Designing a minibinder for plant profilin

How does a small protein grip a surface where nonpolar side chains, exposed backbone and charges of both signs lie close together? That is the problem posed by this site on profilin, an actin-binding protein, here from a green plant. Covering the surface displaces water, and buried polar groups need new partners.

The target sequence: MSWQAYIDDHLLATLPGGGQLTHAAILGQDGGLWASSPDFPEVSEDEVTAIMKGFDDAAALAATGLRIGGEKYMVVAGEPGEAIRGKKGPGGVTIKKTATALVFGIYDEGVTGSECNVVVENLGDYLKDQGI

The starting binder, 66 residues long: SRARYLAYQREVAREAIANFKPYQANERAEAGEEPATPEEEREAIRGYLEYLRDDIEEEAMRRLLQ

Predicted structure:
């Protein structure tokens, strides 16, 4: 399966509530883009660095805010070392770390944080099981 | 059980508050505002928890069913 197929067929699939993630991407942990939805925000090197550090220090990331493409999210309860979750208005983001990658899902009103967490983290767990 | 669910809700809420305090302090500092008074902080936390109510309940349920 191509990296783009993970975006198109898994992350952007219709969710149980009938909605869809607004944006999705898979990046290398160095910030390299592996695949993304068409209008996924550009994630800067500084933003990737902060995200990677946040897996080891979620409180520090919470203090400064989670930034993706310049958009600031409030960090909420995540899975230490495994997943970072953020909220902004009626939407949010889930970031799942694998051995080599970062899986992103961004949602707006109409999708719940729980739905986003499930689809993003399930793909991330699958990739981890594959050694990725 | 209902008791375990409520315990998870309190746990998730406690974590949310711990994340919120440094976030609010940083927001105020970036805006050039004075640090929040204890009363301002308590009101902001109340609003924050109401904003996250559904998220807290969903996460607590997820932990219960794990």

All structures and outcomes here are computed, so each verdict reflects a prediction about the interface and not an experiment. Each variant is built on the working design, the best so far, and compared with it. Mutations carry forward only when their variant ranks higher.

1. Problem: Binder N19, on the first helix, rests against profilin's A62, while Y48, on the second, touches profilin's M74. What does N19E/Y48E do? Solution: The variant ranks lower, with no reliable bound arrangement. Placing carboxylates against nonpolar residues is probably costly, though either mutation could be responsible.

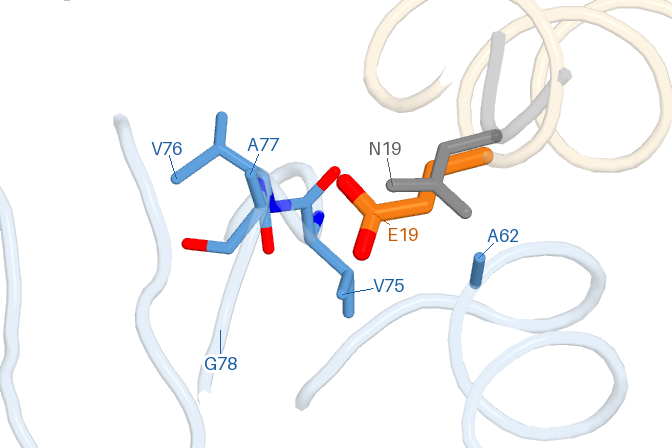
N19E laid onto the earlier design's pose, with the old side chain gray, the new one orange, and target residues including A62, V75 and V76 blue. Dashes in these pictures mark polar contacts in a single prediction; some don't hold up in repeat predictions, and the text doesn't count them.

2. Problem: Binder Y23 lies across the target's G65, K72 and M74. How does Y23I fare? Solution: It is predicted to be very damaging, and the binder's placement becomes uncertain. A short, branched side chain probably cannot cover this surface as an aromatic ring does.

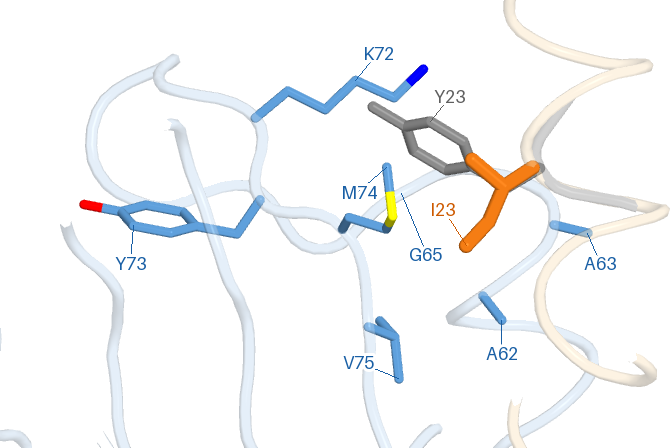
Y23I beside target G65, K72 and M74.

3. Problem: Binder N26, further along the first helix, touches profilin's A63. What follows from N26F? Solution: The predicted effect is negative. No dependable complex emerges, so a poor fit for the bulky ring is only a possible explanation.

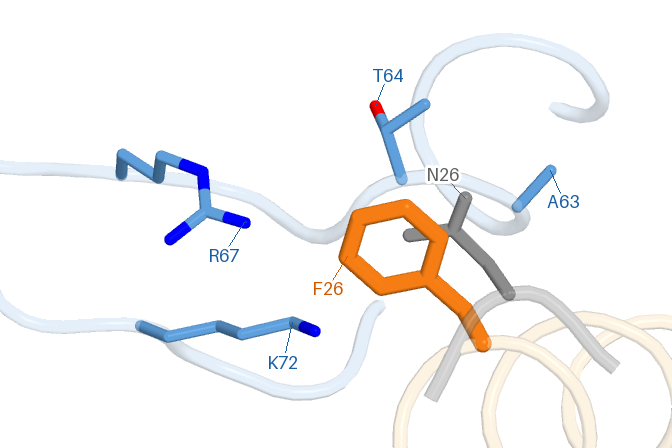
N26F with target A63, T64, R67 and K72.

4. Problem: Binder N19 meets target A62, and Y23 covers target G65, K72 and M74. What about N19L/Y23W? Solution: This variant ranks far higher and becomes the working design. L19 reaches profilin's A58, A59, A62, V75 and V76, while W23 rests on its G65 and M74. Leucine plausibly suits the alanine and valine patch, and tryptophan offers a broad face for burial, but their contributions cannot be separated.

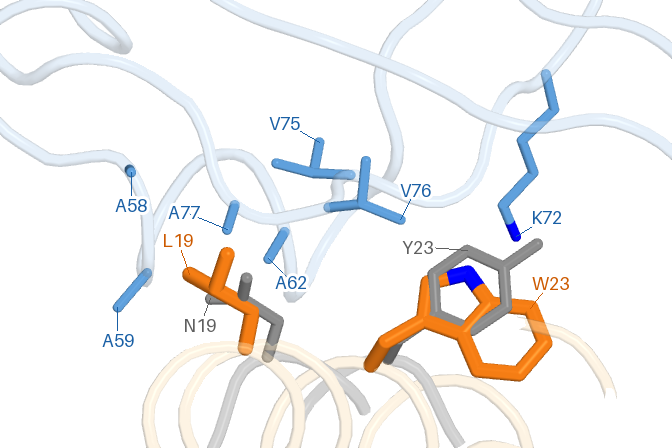
N19L/Y23W among target A58, A59, A62, K72, V75 and V76.

5. Problem: Binder E15, on the first helix, grazes target A77, and W23 sits on target G65 and M74. How does E15A/W23F compare? Solution: It is expected to hurt. A15 has no lasting contact, while F23 touches profilin's A62, G65, K72 and M74. The smaller ring may bury less surface despite its added neighbors, although E15A could also matter.

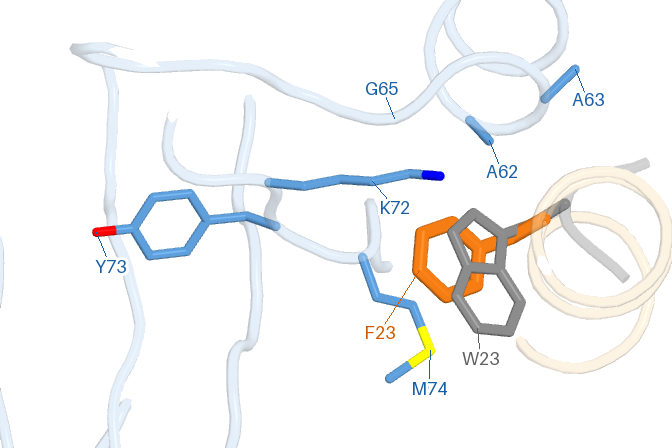
W23F near target A62, G65, K72 and M74.

6. Problem: Binder E15 skims target A77, and L19 fills profilin's alanine and valine patch. What happens with E15I/L19F? Solution: The predicted effect is strongly negative. I15 brushes target V76, and F19 keeps most of the patch, trading target A59 for A77. These contacts do not explain the drop, though a rigid ring may fit less comfortably than leucine.

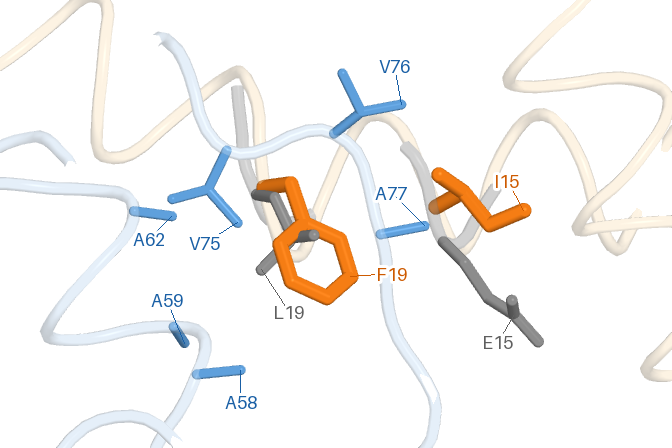
E15I/L19F with target A58, A59, A62, V76 and A77.

7. Problem: Binder L19 spans that same patch, and E27, also on the first helix, forms a salt bridge with profilin's K72. Where does L19M/E27D rank? Solution: It is predicted to be tolerated, leaving the working design unchanged. M19 touches only target V75 and V76, and D27 keeps the bridge. Elsewhere, binder E30 gains a bridge to target R67, while E58 loses target S114 and E59 moves away from target E79 and R85. The gains and losses may balance.

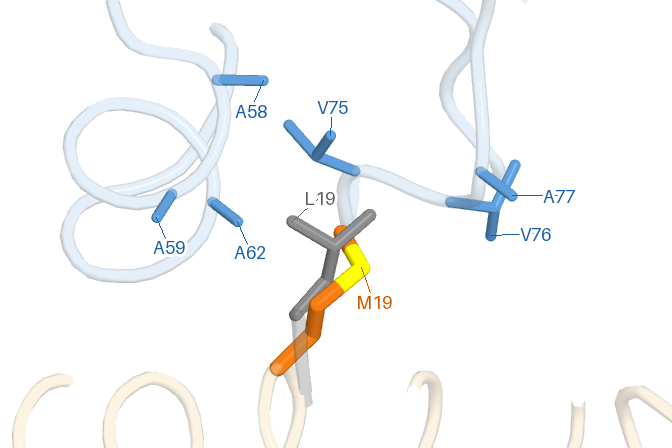
L19M facing target A62, V75 and V76.

8. Problem: Binder L19 covers the nonpolar patch, and N26 now hydrogen bonds to the backbone of target A63 as well as touching it. What does L19S/N26S bring? Solution: The variant ranks far lower and cannot be placed with confidence. Serine is probably too small and polar to replace leucine, and may be too short to keep asparagine's bond.

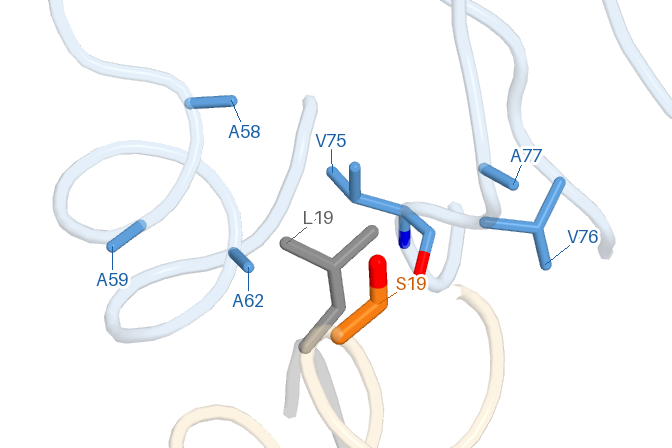
L19S amid target A58, A59, A62, V75 and V76.

9. Problem: Binder E59, on the second helix, pairs with profilin's R85 but lies near its negatively charged E79. What does the charge reversal E59R do? Solution: The predicted effect is neutral. R59 rests on target A77 near the positive R85, and binder R62 gains a bridge to target E121. One repulsion replaces another, which may explain the even result.

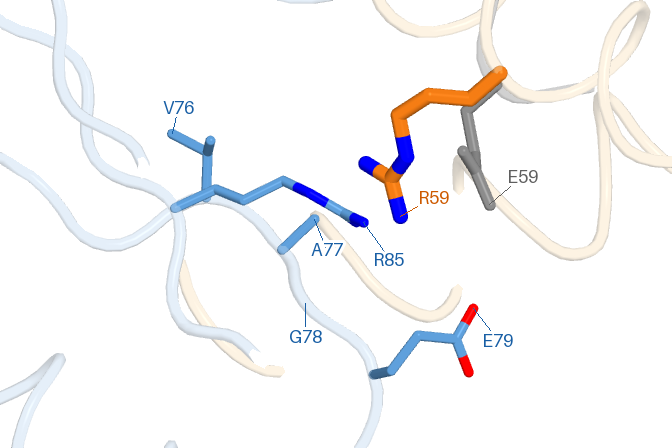
E59R alongside target A77, E79 and R85.

10. Problem: On the second helix, binder Y51 contacts target M74, K87 and G89, hydrogen bonding to the G89 backbone, while E58 touches target S114. How does Y51V/E58H fare? Solution: It ranks about the same. H58 still meets S114, but V51 has no persistent partner. The contacts do not explain why losing the tyrosine's interactions costs so little.

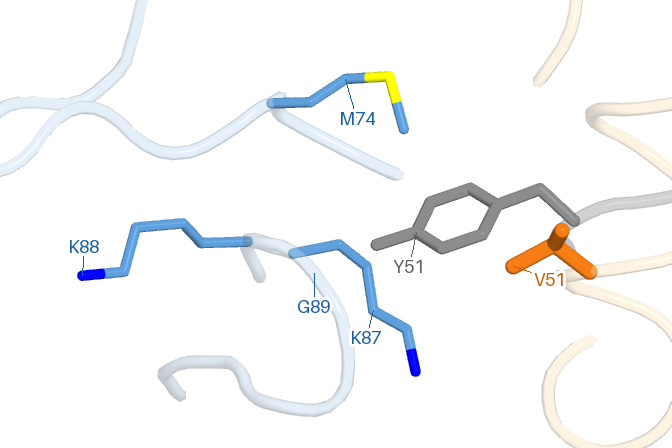
Y51V with target M74, K87 and G89.

11. Problem: Binder A16, on the first helix, makes no consistent contact with profilin. What comes of A16N? Solution: It is predicted to be highly advantageous and joins the working design. N16 nestles against target A77 and hydrogen bonds to its backbone, and binder L19 now reaches A77 too. The amide probably supplies a partner for exposed backbone, which alanine's methyl group cannot do.

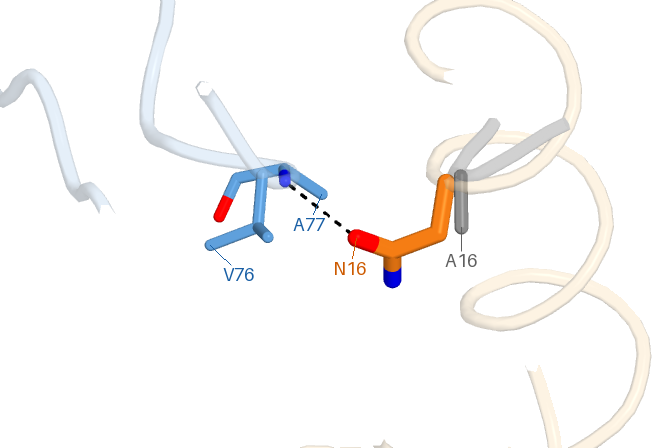
A16N next to target V76 and A77.

12. Problem: Binder E58 touches target S114, and E59 sits near target E79 and R85. What is the effect of E58D/E59L? Solution: The pair is predicted to be tolerated and is not kept. D58 hydrogen bonds to S114 and takes over the R85 bridge, while L59 lies on target A77 and G78. Binder R62 switches its bridge from target E79 to E121. This region seems to allow several comparable arrangements.

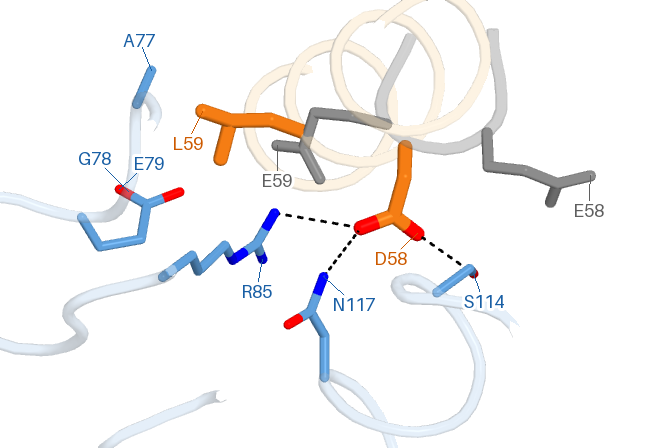
E58D/E59L among target A77, G78, R85 and S114.

13. Problem: Binder N16 bonds to the backbone of target A77, and L52, on the second helix, contacts target V76 and K87. What does N16V/L52I do? Solution: It is expected to hurt badly. V16 touches A77 without the hydrogen bond, I52 keeps only K87, and binder L19 loses A77. The missing bond is a likely cause, given the A16N result, but looser packing at 52 may contribute.

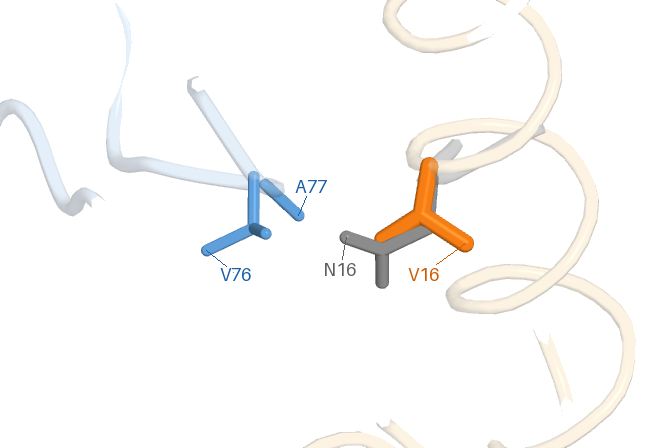
N16V beside target V76 and A77.

14. Problem: Binder W23 now covers target G65, K72, Y73 and M74, and Y51 meets target M74, K87 and G89. How does W23Q/Y51E compare? Solution: It ranks far lower. Q23 touches profilin's A62, M74 and V75 and bonds to the V75 backbone, while E51 finds no stable partner. Removing both rings around M74 probably costs more than the new bond repays. The earlier tolerance of Y51V points toward position 23, though a charge at 51 could also hurt.

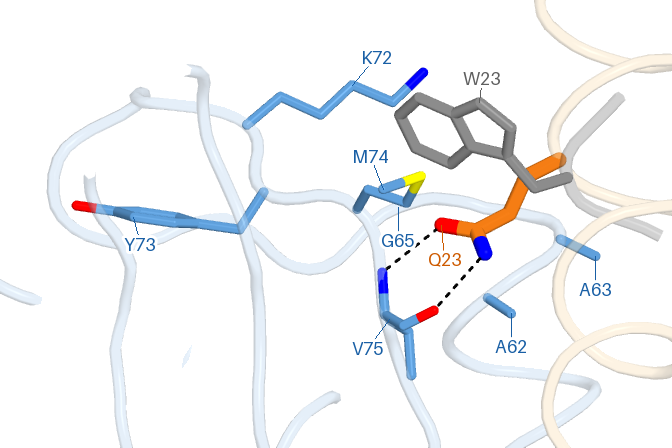
W23Q with target A62, G65, M74 and V75.

15. Problem: Binder Y48 leans on profilin's M74, and E58 on its S114. What happens with Y48V/E58D? Solution: The predicted effect is positive, and both mutations enter the working design. The shorter side chains keep the same partners. Binder D55 adds packing against target K87, and R62 leaves target E79 for V118 and a bridge to E121, although L19 loses target A77. The second helix may settle more snugly, but neither mutation is tested alone.

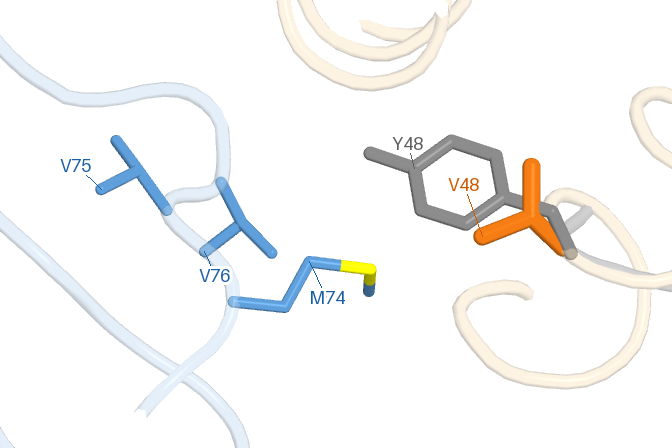
Y48V near target M74, V75 and V76.

16. Problem: Binder V12, on the first helix, only brushes target A77. What does V12L change? Solution: The ranking is essentially unchanged, and valine stays. L12 makes the same glancing contact, suggesting that this position is too peripheral for a little extra bulk to matter.

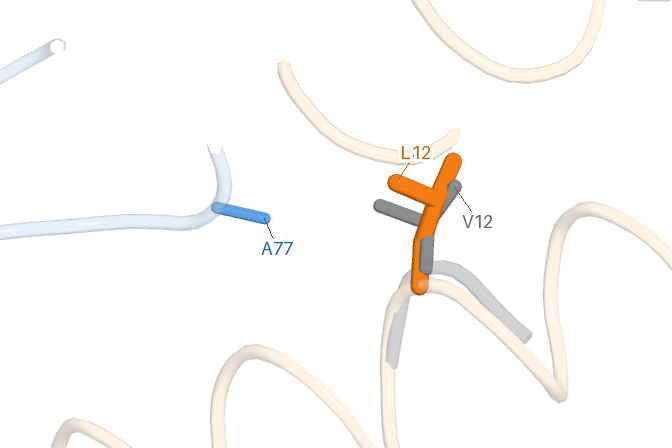
V12L beside target A77.

17. Problem: Binder L19 occupies the nonpolar patch, while R62 touches target V118 and pairs with E121, close to profilin's R85. Where does L19D/R62K land? Solution: It is predicted to be severely damaging, with no trustworthy bound structure. Burying aspartate among alanines and valines is the likelier cause, since lysine preserves the charge at 62, but the pair leaves this unproven.

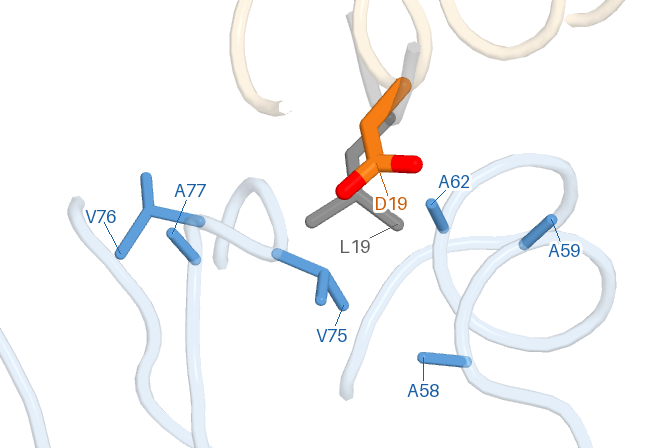
L19D laid onto the earlier design's pose, with target A58, A59, A62, V75 and V76.

18. Problem: Binder N26 sits against target A63 and hydrogen bonds to its backbone. How does N26R fare? Solution: The variant ranks far lower, and its position on profilin is unresolved. As with phenylalanine, a large side chain seems a poor substitute for the compact amide.

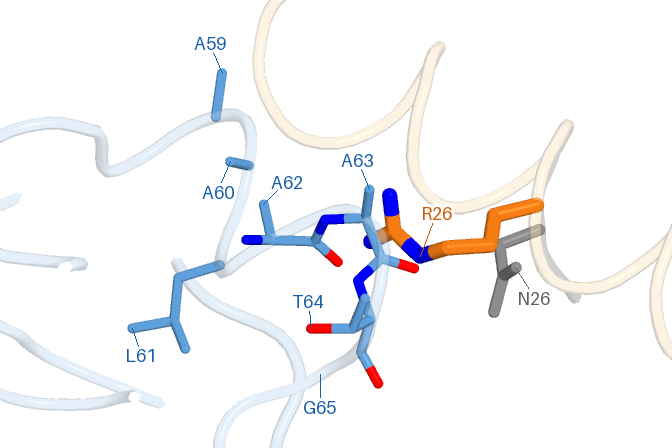
N26R near target A62, A63, T64 and G65.

The best design carries A16N/L19/W23 on the first helix and V48/D58 on the second, or in full, A16N/N19L/Y23W/Y48V/E58D. It ranks far higher than the start, and its interface is predicted with confidence.

Its sequence: SRARYLAYQREVARENIALFKPWQANERAEAGEEPATPEEEREAIRGVLEYLRDDIEDEAMRRLLQ

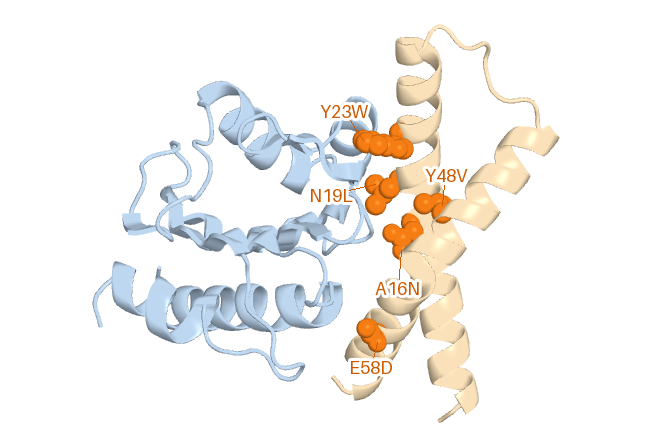
The final complex, with profilin pale blue, the binder pale orange, and side chains that differ from the start as orange spheres.

The predictions favor a nonpolar center on the binder's first helix, flanked by small amides. Leucine at 19 covers profilin's alanine and valine patch, and tryptophan at 23 lies over its G65 and M74. Asparagines at 16 and 26 hydrogen bond to the target backbone at A77 and A63. Single mutations support the importance of positions 16, 23 and 26, while the case for 19 rests on paired changes.

Binder F20, V48, Y51 and L52 complete the modelled packing around profilin's M74, though the ring at 51 appears dispensable. Acidic side chains at 27, 30 and 55 pair with the target's K72 and K87. Valine at 48 and aspartate at 58 are favored together, while positions 12, 58 and 59 tolerate alternatives.

The predictions disfavor replacing the aromatic ring at 23 or putting a large residue at 26. Variants with an acidic, small polar or aromatic residue at 19 also rank lower, as does the one that trades the amide at 16 for valine.